The binder, an antibody Fv, covers a patch of strands and loops on a PilZ domain-containing protein from a Gammaproteobacteria bacterium. This surface mixes exposed aromatic rings with charged side chains.

Target sequence: MQMSATENSTQEMRGHSRVEVSEVIRVINRQTGMELGRLVNISDEGFMLLGSQPVSEDNILQLSLEFESGENNTSPIQIGVESLWCHSSNDQTQYWSGFYIIDISDEDLERVRHLTG

Starting design: VH: EVQLQESGPSLVKPSQTLSLTCSVTGDSVTSDFWSWIRKFPGNKLEYMGYIDLLGRTYYHPSLKSRISITRDTSKNQYYLQLNSVTTEDTATYYCASSKRDVWGAGTTVTVSS VL: DIVLTQSPATLSVTPGDSVSLSCRASQSVQIFLHWYQQKSHESPRLLIKYTNELLSGIPSRFSGSGSGTDFTLSINSVETEDFGMYFCQQTFLEPLTFGGGTKLEIK

Modelled complex:
Amino acid sequence: MQMSATENSTQEMRGHSRVEVSEVIRVINRQTGMELGRLVNISDEGFMLLGSQPVSEDNILQLSLEFESGENNTSPIQIGVESLWCHSSNDQTQYWSGFYIIDISDEDLERVRHLTG
Amino acid sequence: EVQLQESGPSLVKPSQTLSLTCSVTGDSVTSDFWSWIRKFPGNKLEYMGYIDLLGRTYYHPSLKSRISITRDTSKNQYYLQLNSVTTEDTATYYCASSKRDVWGAGTTVTVSS
Amino acid sequence: DIVLTQSPATLSVTPGDSVSLSCRASQSVQIFLHWYQQKSHESPRLLIKYTNELLSGIPSRFSGSGSGTDFTLSINSVETEDFGMYFCQQTFLEPLTFGGGTKLEIK
Repeated sequence: MQMSATENSTQEMRGHSRVEVSEVIRVINRQTGMELGRLVNISDEGFMLLGSQPVSEDNILQLSLEFESGENNTSPIQIGVESLWCHSSNDQTQYWSGFYIIDISDEDLERVRHLTG
Repeated sequence: EVQLQESGPSLVKPSQTLSLTCSVTGDSVTSDFWSWIRKFPGNKLEYMGYIDLLGRTYYHPSLKSRISITRDTSKNQYYLQLNSVTTEDTATYYCASSKRDVWGAGTTVTVSS
Repeated sequence: DIVLTQSPATLSVTPGDSVSLSCRASQSVQIFLHWYQQKSHESPRLLIKYTNELLSGIPSRFSGSGSGTDFTLSINSVETEDFGMYFCQQTFLEPLTFGGGTKLEIK
């Protein structure tokens, strides 16, 4: 019986709730180079973004979270996701989209966890 | 058509473990976020937690020490266990799909000595 | 935790009246506010998602408005089938939370 992962995750999951993101982080589609939008909230399981174009639901995407820095470049966080939903503003100028993180390196996961806490 | 049905005991004694089953038909238990929600007497709703597509779990912080949500993909079911119950755990318990916006009919559980 | 406060607790109306139900959040939830209906002996049913998006099959007399912290569910010309409990829910930040509900009942 493999129970050790659940014990560790129980202690470490106390801070895994989605939190608002205060710094500007751009969300880029790696296959197309297109900016999907800016990160609005994030956890180690998923995130929301706000952009100017719709995102089709139920797709697997390879994304890059890119930090805006004028003096120090921080390497992008590389993530594989599933697009869960997309909602437009009434005038269709803004789009919120939700994503589920399905593939991320251990190093980049720790970077995401630092953003949450 | 996705359907969810809760099953389990209607009466549990204090300090025991409450165990409920949600049977899912019309979709795979691995295709959605599968939730447990409860409604207390007085119409207060509490989101208890979920199990996701990859089997990861999220639990409400107030329940984290006593709750477990698991699944069995071969039976297409997921489960709630709530340890060390008290009369304050008396509620109607619902299973629910997040993507499909579908709820089970609910099962009322009374915790009484 | 984000607290959602619904008012009034009970709203007594005659069929044909138009009503507004309030949900106020303790902090901004942006557009991530949803409305459920629960009739007697039934499970909750999602009516409106993302503040104002009416689900398929929900009558057009229902509508939602608001943003940030103040949200309204409106029912234009209440029908007898509309009586029951109404709950708001936020999904912007965890833990996900519900409002305390408004009971819509016949006068």

Binder residues are marked HC (heavy chain) or LC (light chain), and unmarked residues belong to the target. Numbering is sequential along each chain and follows no antibody scheme. At the start, the HC meets Glu45 and Tyr100, while the LC reaches Trp85, His87, Trp96 and the stretch from Ser17 to Glu20. Every structure and outcome here comes from computation, and none from a laboratory measurement.

## Mutant 1

With LC Asn52→Ser, predicted binding stays about where it was. The asparagine in CDR-L2 hydrogen-bonds to Asn90, which the shorter serine only grazes, and the pose shifts. That bond appears dispensable, and the starting sequence remains the working design.

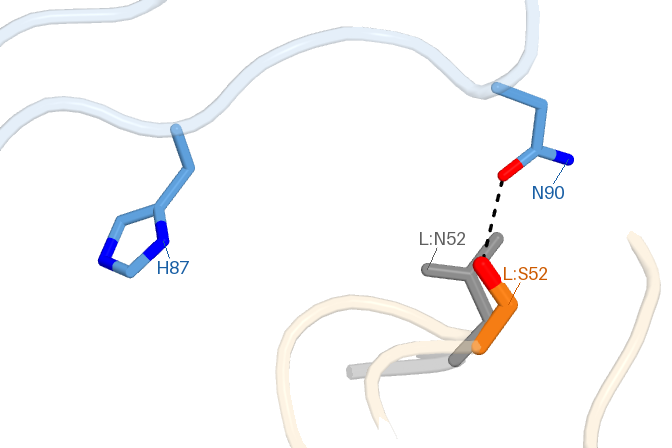
LC Asn52→Ser beside His87 and Asn90, with the old side chain gray, the new one orange and target residues blue. These views use one predicted model apiece and draw its polar contacts as dashes; the text follows the consensus of the predictions, so the two can differ.

## Mutant 2

For LC Phe32→Ala, the model expects binding to rise. The CDR-L1 ring lies against Met48, Trp85 and Trp96, whereas alanine makes no lasting contact. However, the binder resettles: HC Leu53 gains packing and a backbone hydrogen bond with Tyr100, and LC Tyr50 bonds to Trp85. The ring may have been obstructing a better fit. This becomes the working design.

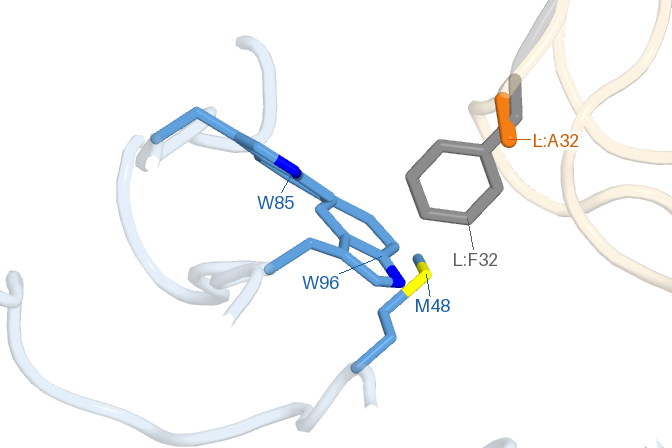
LC Phe32→Ala with Met48, Trp85 and Trp96.

## Mutant 3

HC Leu53→Val, HC Arg56→Ser and LC Asn52→Gly give a much worse predicted binder. In CDR-H2, the leucine touches Tyr100, and the arginine reaches Glu45 and the Asp44 backbone; the asparagine hardly touches the target. The model cannot place this mutant reliably, so there are no new contacts to interpret, and it is dropped.

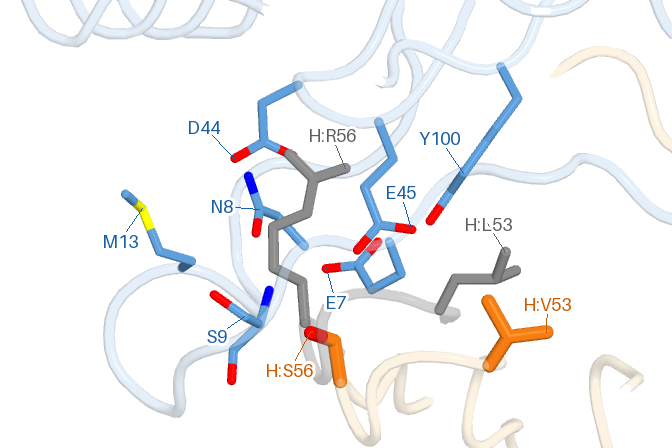
HC Arg56→Ser and HC Leu53→Val near Asp44, Glu45 and Tyr100.

## Mutant 4

For the variant with HC Asp52→Gly, HC Leu54→Arg and LC Gln30→Glu, the modelled interface binds far worse. The aspartate sits near the like-charged Glu45, the leucine brushes Tyr100, and the glutamine hydrogen-bonds to Trp96. No dependable pose emerges, and the loss cannot be assigned to one mutation. None is kept.

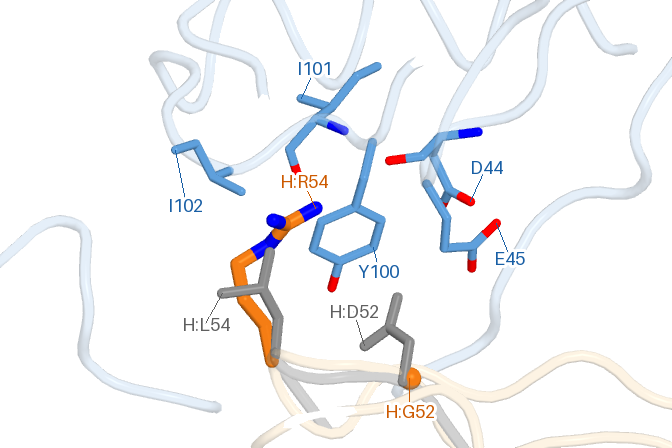
HC Leu54→Arg and HC Asp52→Gly near Glu45 and Tyr100, with the mutant laid onto the earlier design's pose.

## Mutant 5

After HC Arg56→Asn and HC Thr57→Val, the binder is predicted to hold the target more tightly than the working design does. The asparagine rests against Arg14 in place of the arginine's contacts with Asp44 and Glu45. The valine loses the threonine's backbone-directed hydrogen bonds to Met13 and Gly15, and HC Leu53 loses its bond to Tyr100. These contacts do not explain the gain. Both mutations carry forward.

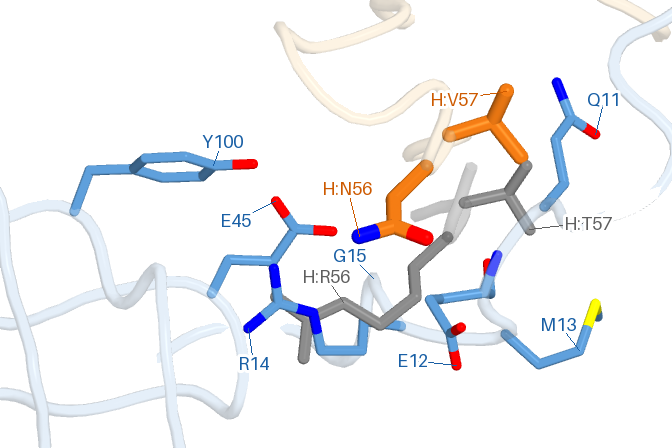
HC Arg56→Asn and HC Thr57→Val with Met13, Arg14, Gly15 and Glu45.

## Mutant 6

With HC Leu54→Phe, predicted binding goes down sharply. The leucine now nestles against Tyr100, and its replacement leaves the model without a trustworthy pose. Both side chains are hydrophobic, so the larger, rigid ring probably has the wrong shape for this spot. Leucine stays.

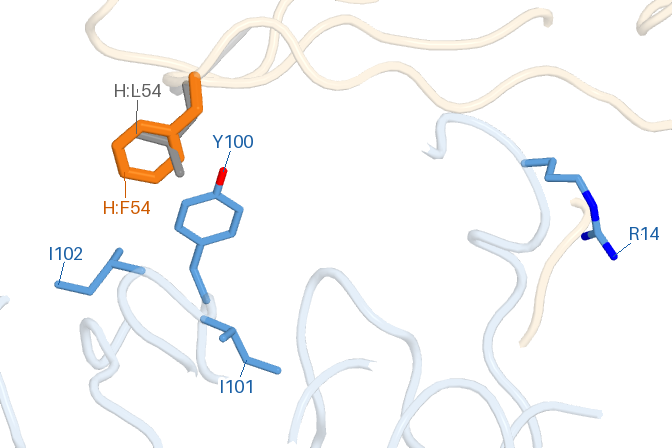
HC Leu54→Phe near Tyr100, Ile101 and Ile102.

## Mutant 7

For HC Leu53→Arg, HC Lys99→Arg and LC Leu93→Gln, the model expects binding to fall steeply. HC Arg53 keeps the Tyr100 contact and adds a salt bridge to Glu82. In CDR-H3, HC Arg99 retains the lysine's bridge to Glu82 and also reaches Asp58.

In CDR-L3, however, the glutamine gives up the leucine's packing against Arg18 and Val19. The pose shifts, LC Glu94 loses its salt bridge to Arg18, and HC Asn56 leaves Arg14. These losses may outweigh the new charge pairs. The set is discarded.

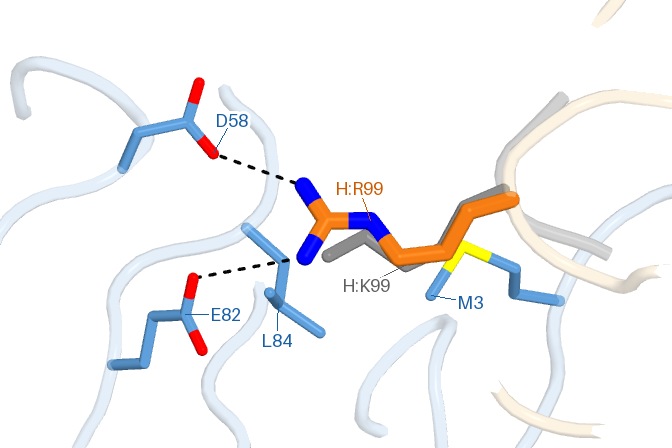
HC Lys99→Arg with Asp58 and Glu82.

## Mutant 8

HC Leu53→Arg, HC Asn56→Arg and HC Tyr59→Gly make a better predicted binder. HC Arg53 again pairs with Glu82 while lying against Tyr100. The restored HC Arg56 trades the Arg14 contact for packing with Glu45 and hydrogen bonds to Tyr100 and the Ile101 backbone. HC Gly59 skims Met13, replacing a tyrosine with no stable contact.

In the shifted pose, the HC Leu54 backbone bonds to Tyr100 and HC Val57 meets Met13, although the HC Lys99–Glu82 and LC Glu94–Arg18 salt bridges are lost. Arginine plausibly suits this acidic, aromatic patch, but HC Arg53 also appears in mutant 7 and cannot take the credit alone. All three mutations join the working design.

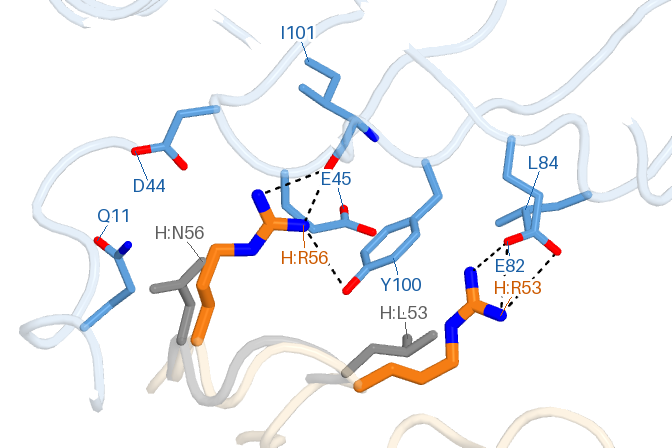
HC Asn56→Arg and HC Leu53→Arg with Glu45, Glu82, Tyr100 and Ile101.

## Mutant 9

For the LC Phe92→Ile variant, the interface is predicted to bind worse. The CDR-L3 ring spreads across Glu20, Val40, Asn41 and Met48. In a shifted pose, isoleucine keeps the backbone hydrogen bond to Asn41 but packs only against Met48. A broad, flat side chain seems to cover this surface better, and phenylalanine stays.

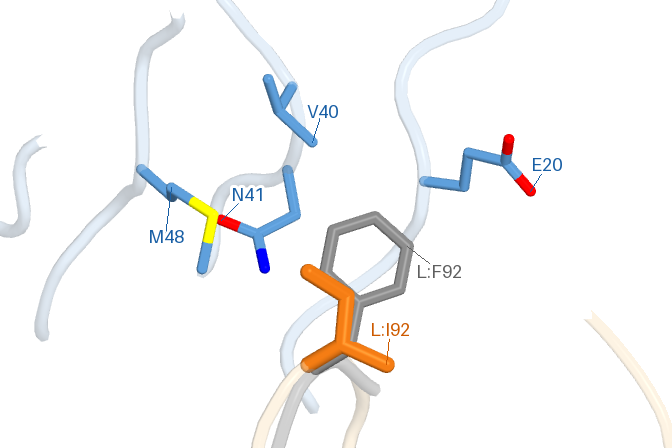
LC Phe92→Ile with Glu20, Val40, Asn41 and Met48.

## Mutant 10

After LC Gln30→Tyr, LC Phe92→Thr and LC Leu93→His, the predicted hold is far looser than the working design's. The original residues supply the Trp96 hydrogen bond and packing around Val19, Glu20, Val40 and Met48. The model finds no convincing placement for the mutant. Losing the phenylalanine may contribute, as in mutant 9, and none of these mutations is retained.

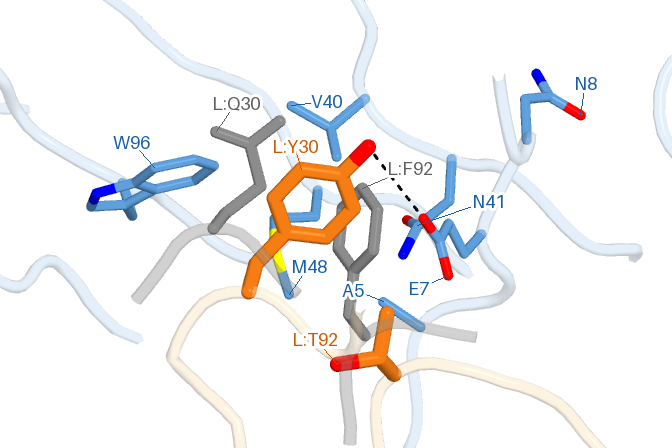
LC Phe92→Thr and LC Gln30→Tyr near Val40, Asn41, Met48 and Trp96.

## Mutant 11

With HC Arg56→Tyr, predicted binding drops a long way. The arginine's contacts with Glu45, Tyr100 and Ile101 give way to a glancing touch on Arg113. As the pose moves, HC Asp52 and HC Leu54 also lose their hydrogen bonds to Tyr100. In this version of the loop, arginine apparently helps position its neighbors, and it is kept.

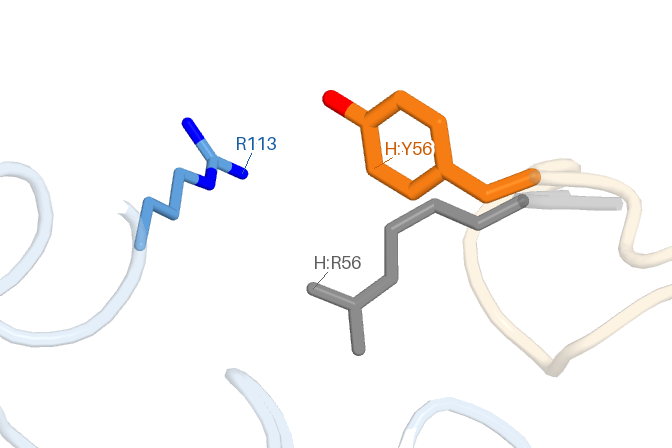
HC Arg56→Tyr with Arg113, the old binder laid onto the new pose.

## Mutant 12

For HC Phe33→Lys, the model expects binding to rise. This CDR-H1 position exchanges packing against Tyr100 for a salt bridge with Glu45, and HC Arg56 gains a hydrogen bond to the Asp44 backbone. The positive charge may also ease the repulsion between HC Asp52 and Glu45. This becomes the working design.

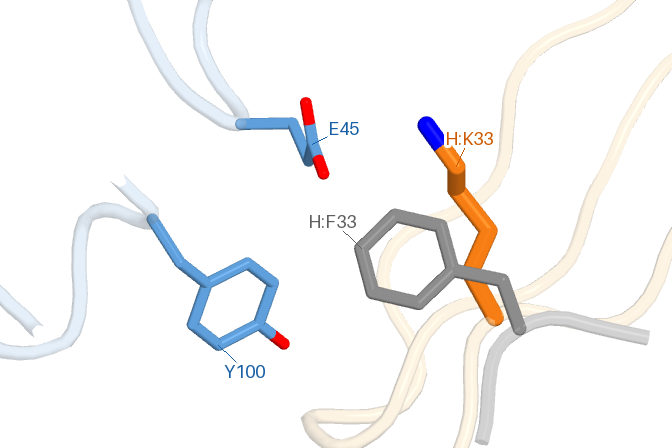
HC Phe33→Lys with Glu45 and Tyr100.

## Mutant 13

HC Arg56→Ser with LC Leu93→Ile yields a worse predicted binder. Isoleucine preserves the contacts with Val19 and Glu20, but serine loses the arginine's network around Asp44, Glu45, Tyr100 and Ile101. HC Asp52 also leaves Tyr100 and approaches the like-charged Asp44. The serine is the likelier cause, though it is not tested alone. Neither mutation is kept.

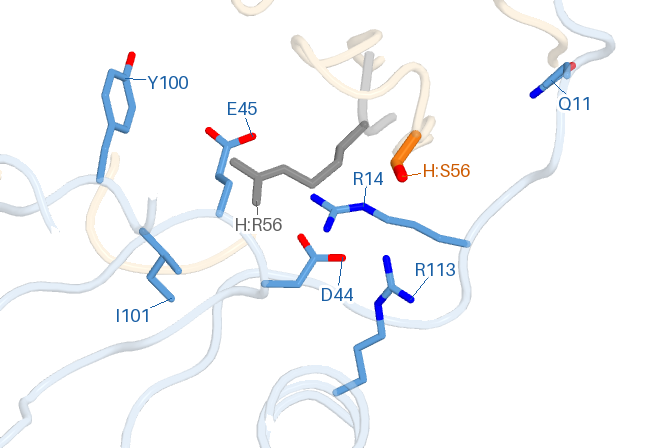
HC Arg56→Ser with Asp44, Glu45, Tyr100 and Ile101.

## Mutant 14

For the LC Tyr50→His variant, the modelled interface binds about the same. Histidine loses the hydrogen bond to Trp85 but still lies against Trp85 and His87, suggesting that ring packing matters more here than the hydroxyl. The working design is unchanged.

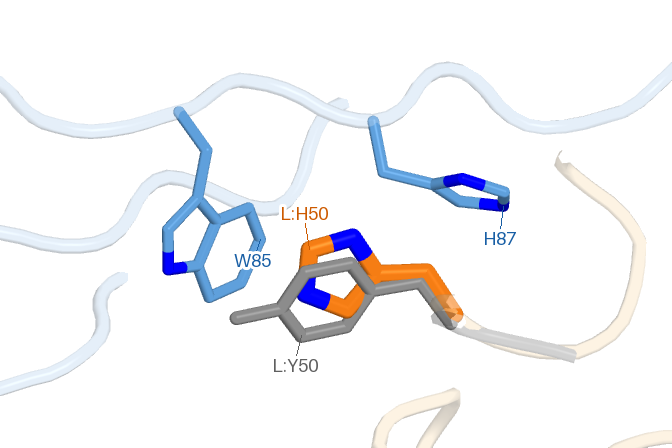
LC Tyr50→His with Trp85 and His87.

## Mutant 15

After LC Glu94→Asp, the binder is expected to hold on about as tightly as the working design. Both acids touch Ser17 and Arg18 and hydrogen-bond to the Arg18 backbone. One bond runs backbone to backbone, which may help explain why a shorter side chain is tolerated. Glutamate stays.

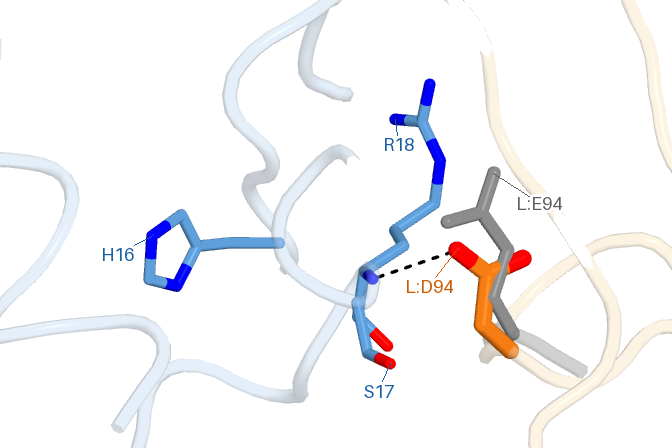
LC Glu94→Asp with His16, Ser17 and Arg18.

## Mutant 16

With HC Asp52→Gly, predicted binding goes down. Glycine removes the like charge beside Glu45, but also the aspartate's packing and hydrogen bond with Tyr100. The pose shifts, breaking the HC Lys33–Glu45 salt bridge and the backbone bonds from HC Arg53 and HC Leu54 to Tyr100. New bonds from CDR-H1 to Tyr100 apparently fail to compensate, so aspartate stays.

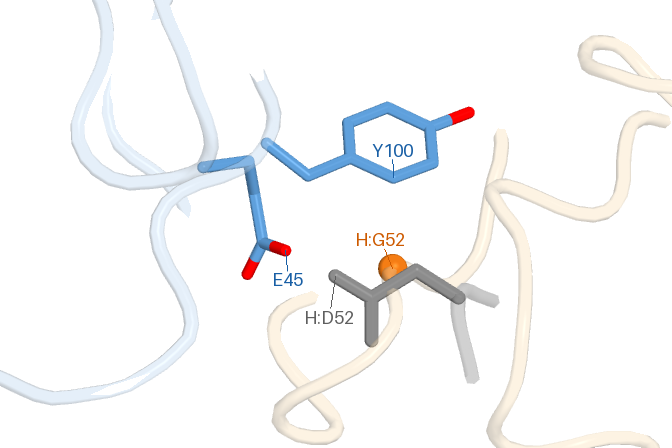
HC Asp52→Gly with Glu45 and Tyr100.

## What this target wants

Mutant 12 is the best design overall, with a confidently modelled interface and far better predicted binding than the start. It carries HC Phe33→Lys, HC Leu53→Arg, HC Thr57→Val, HC Tyr59→Gly and LC Phe32→Ala.

Final design: VH: EVQLQESGPSLVKPSQTLSLTCSVTGDSVTSDKWSWIRKFPGNKLEYMGYIDRLGRVYGHPSLKSRISITRDTSKNQYYLQLNSVTTEDTATYYCASSKRDVWGAGTTVTVSS VL: DIVLTQSPATLSVTPGDSVSLSCRASQSVQIALHWYQQKSHESPRLLIKYTNELLSGIPSRFSGSGSGTDFTLSINSVETEDFGMYFCQQTFLEPLTFGGGTKLEIK

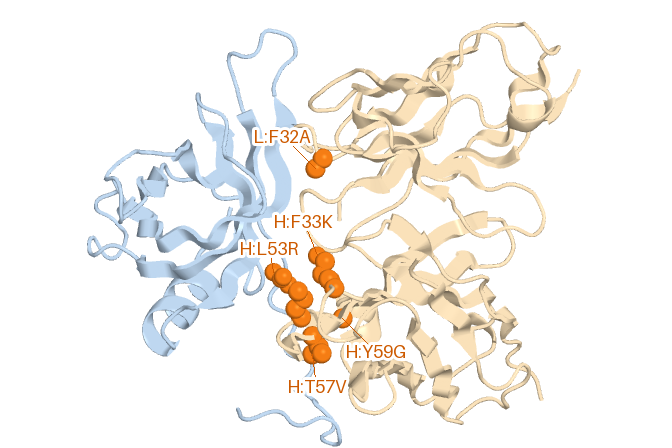
The whole final complex, with the target pale blue, the binder pale orange and side chains that differ from the start as orange spheres.

The predictions favor a CDR-H2 that surrounds Tyr100, with positive charges meeting the nearby acids: HC Lys33 at Glu45 and HC Arg53 at Glu82. In the final loop, they favor HC Arg56 for its reach and hydrogen bonding, HC Leu54 for its fit, and HC Asp52 despite its acidic neighbor.

On the LC, they favor a small Ala32, the broad ring of Phe92 over Val40 and Met48, and an aliphatic side chain at position 93 against Val19. LC position 50 accepts tyrosine or histidine, and LC position 94 accepts either acid.

The predictions argue against phenylalanine at HC position 54 or LC position 32, against trimming HC Asp52 or LC Phe92, and against tyrosine or serine at HC position 56. Above all, they favor changes that keep both chains seated, since an extra local contact may cost more elsewhere than it gains.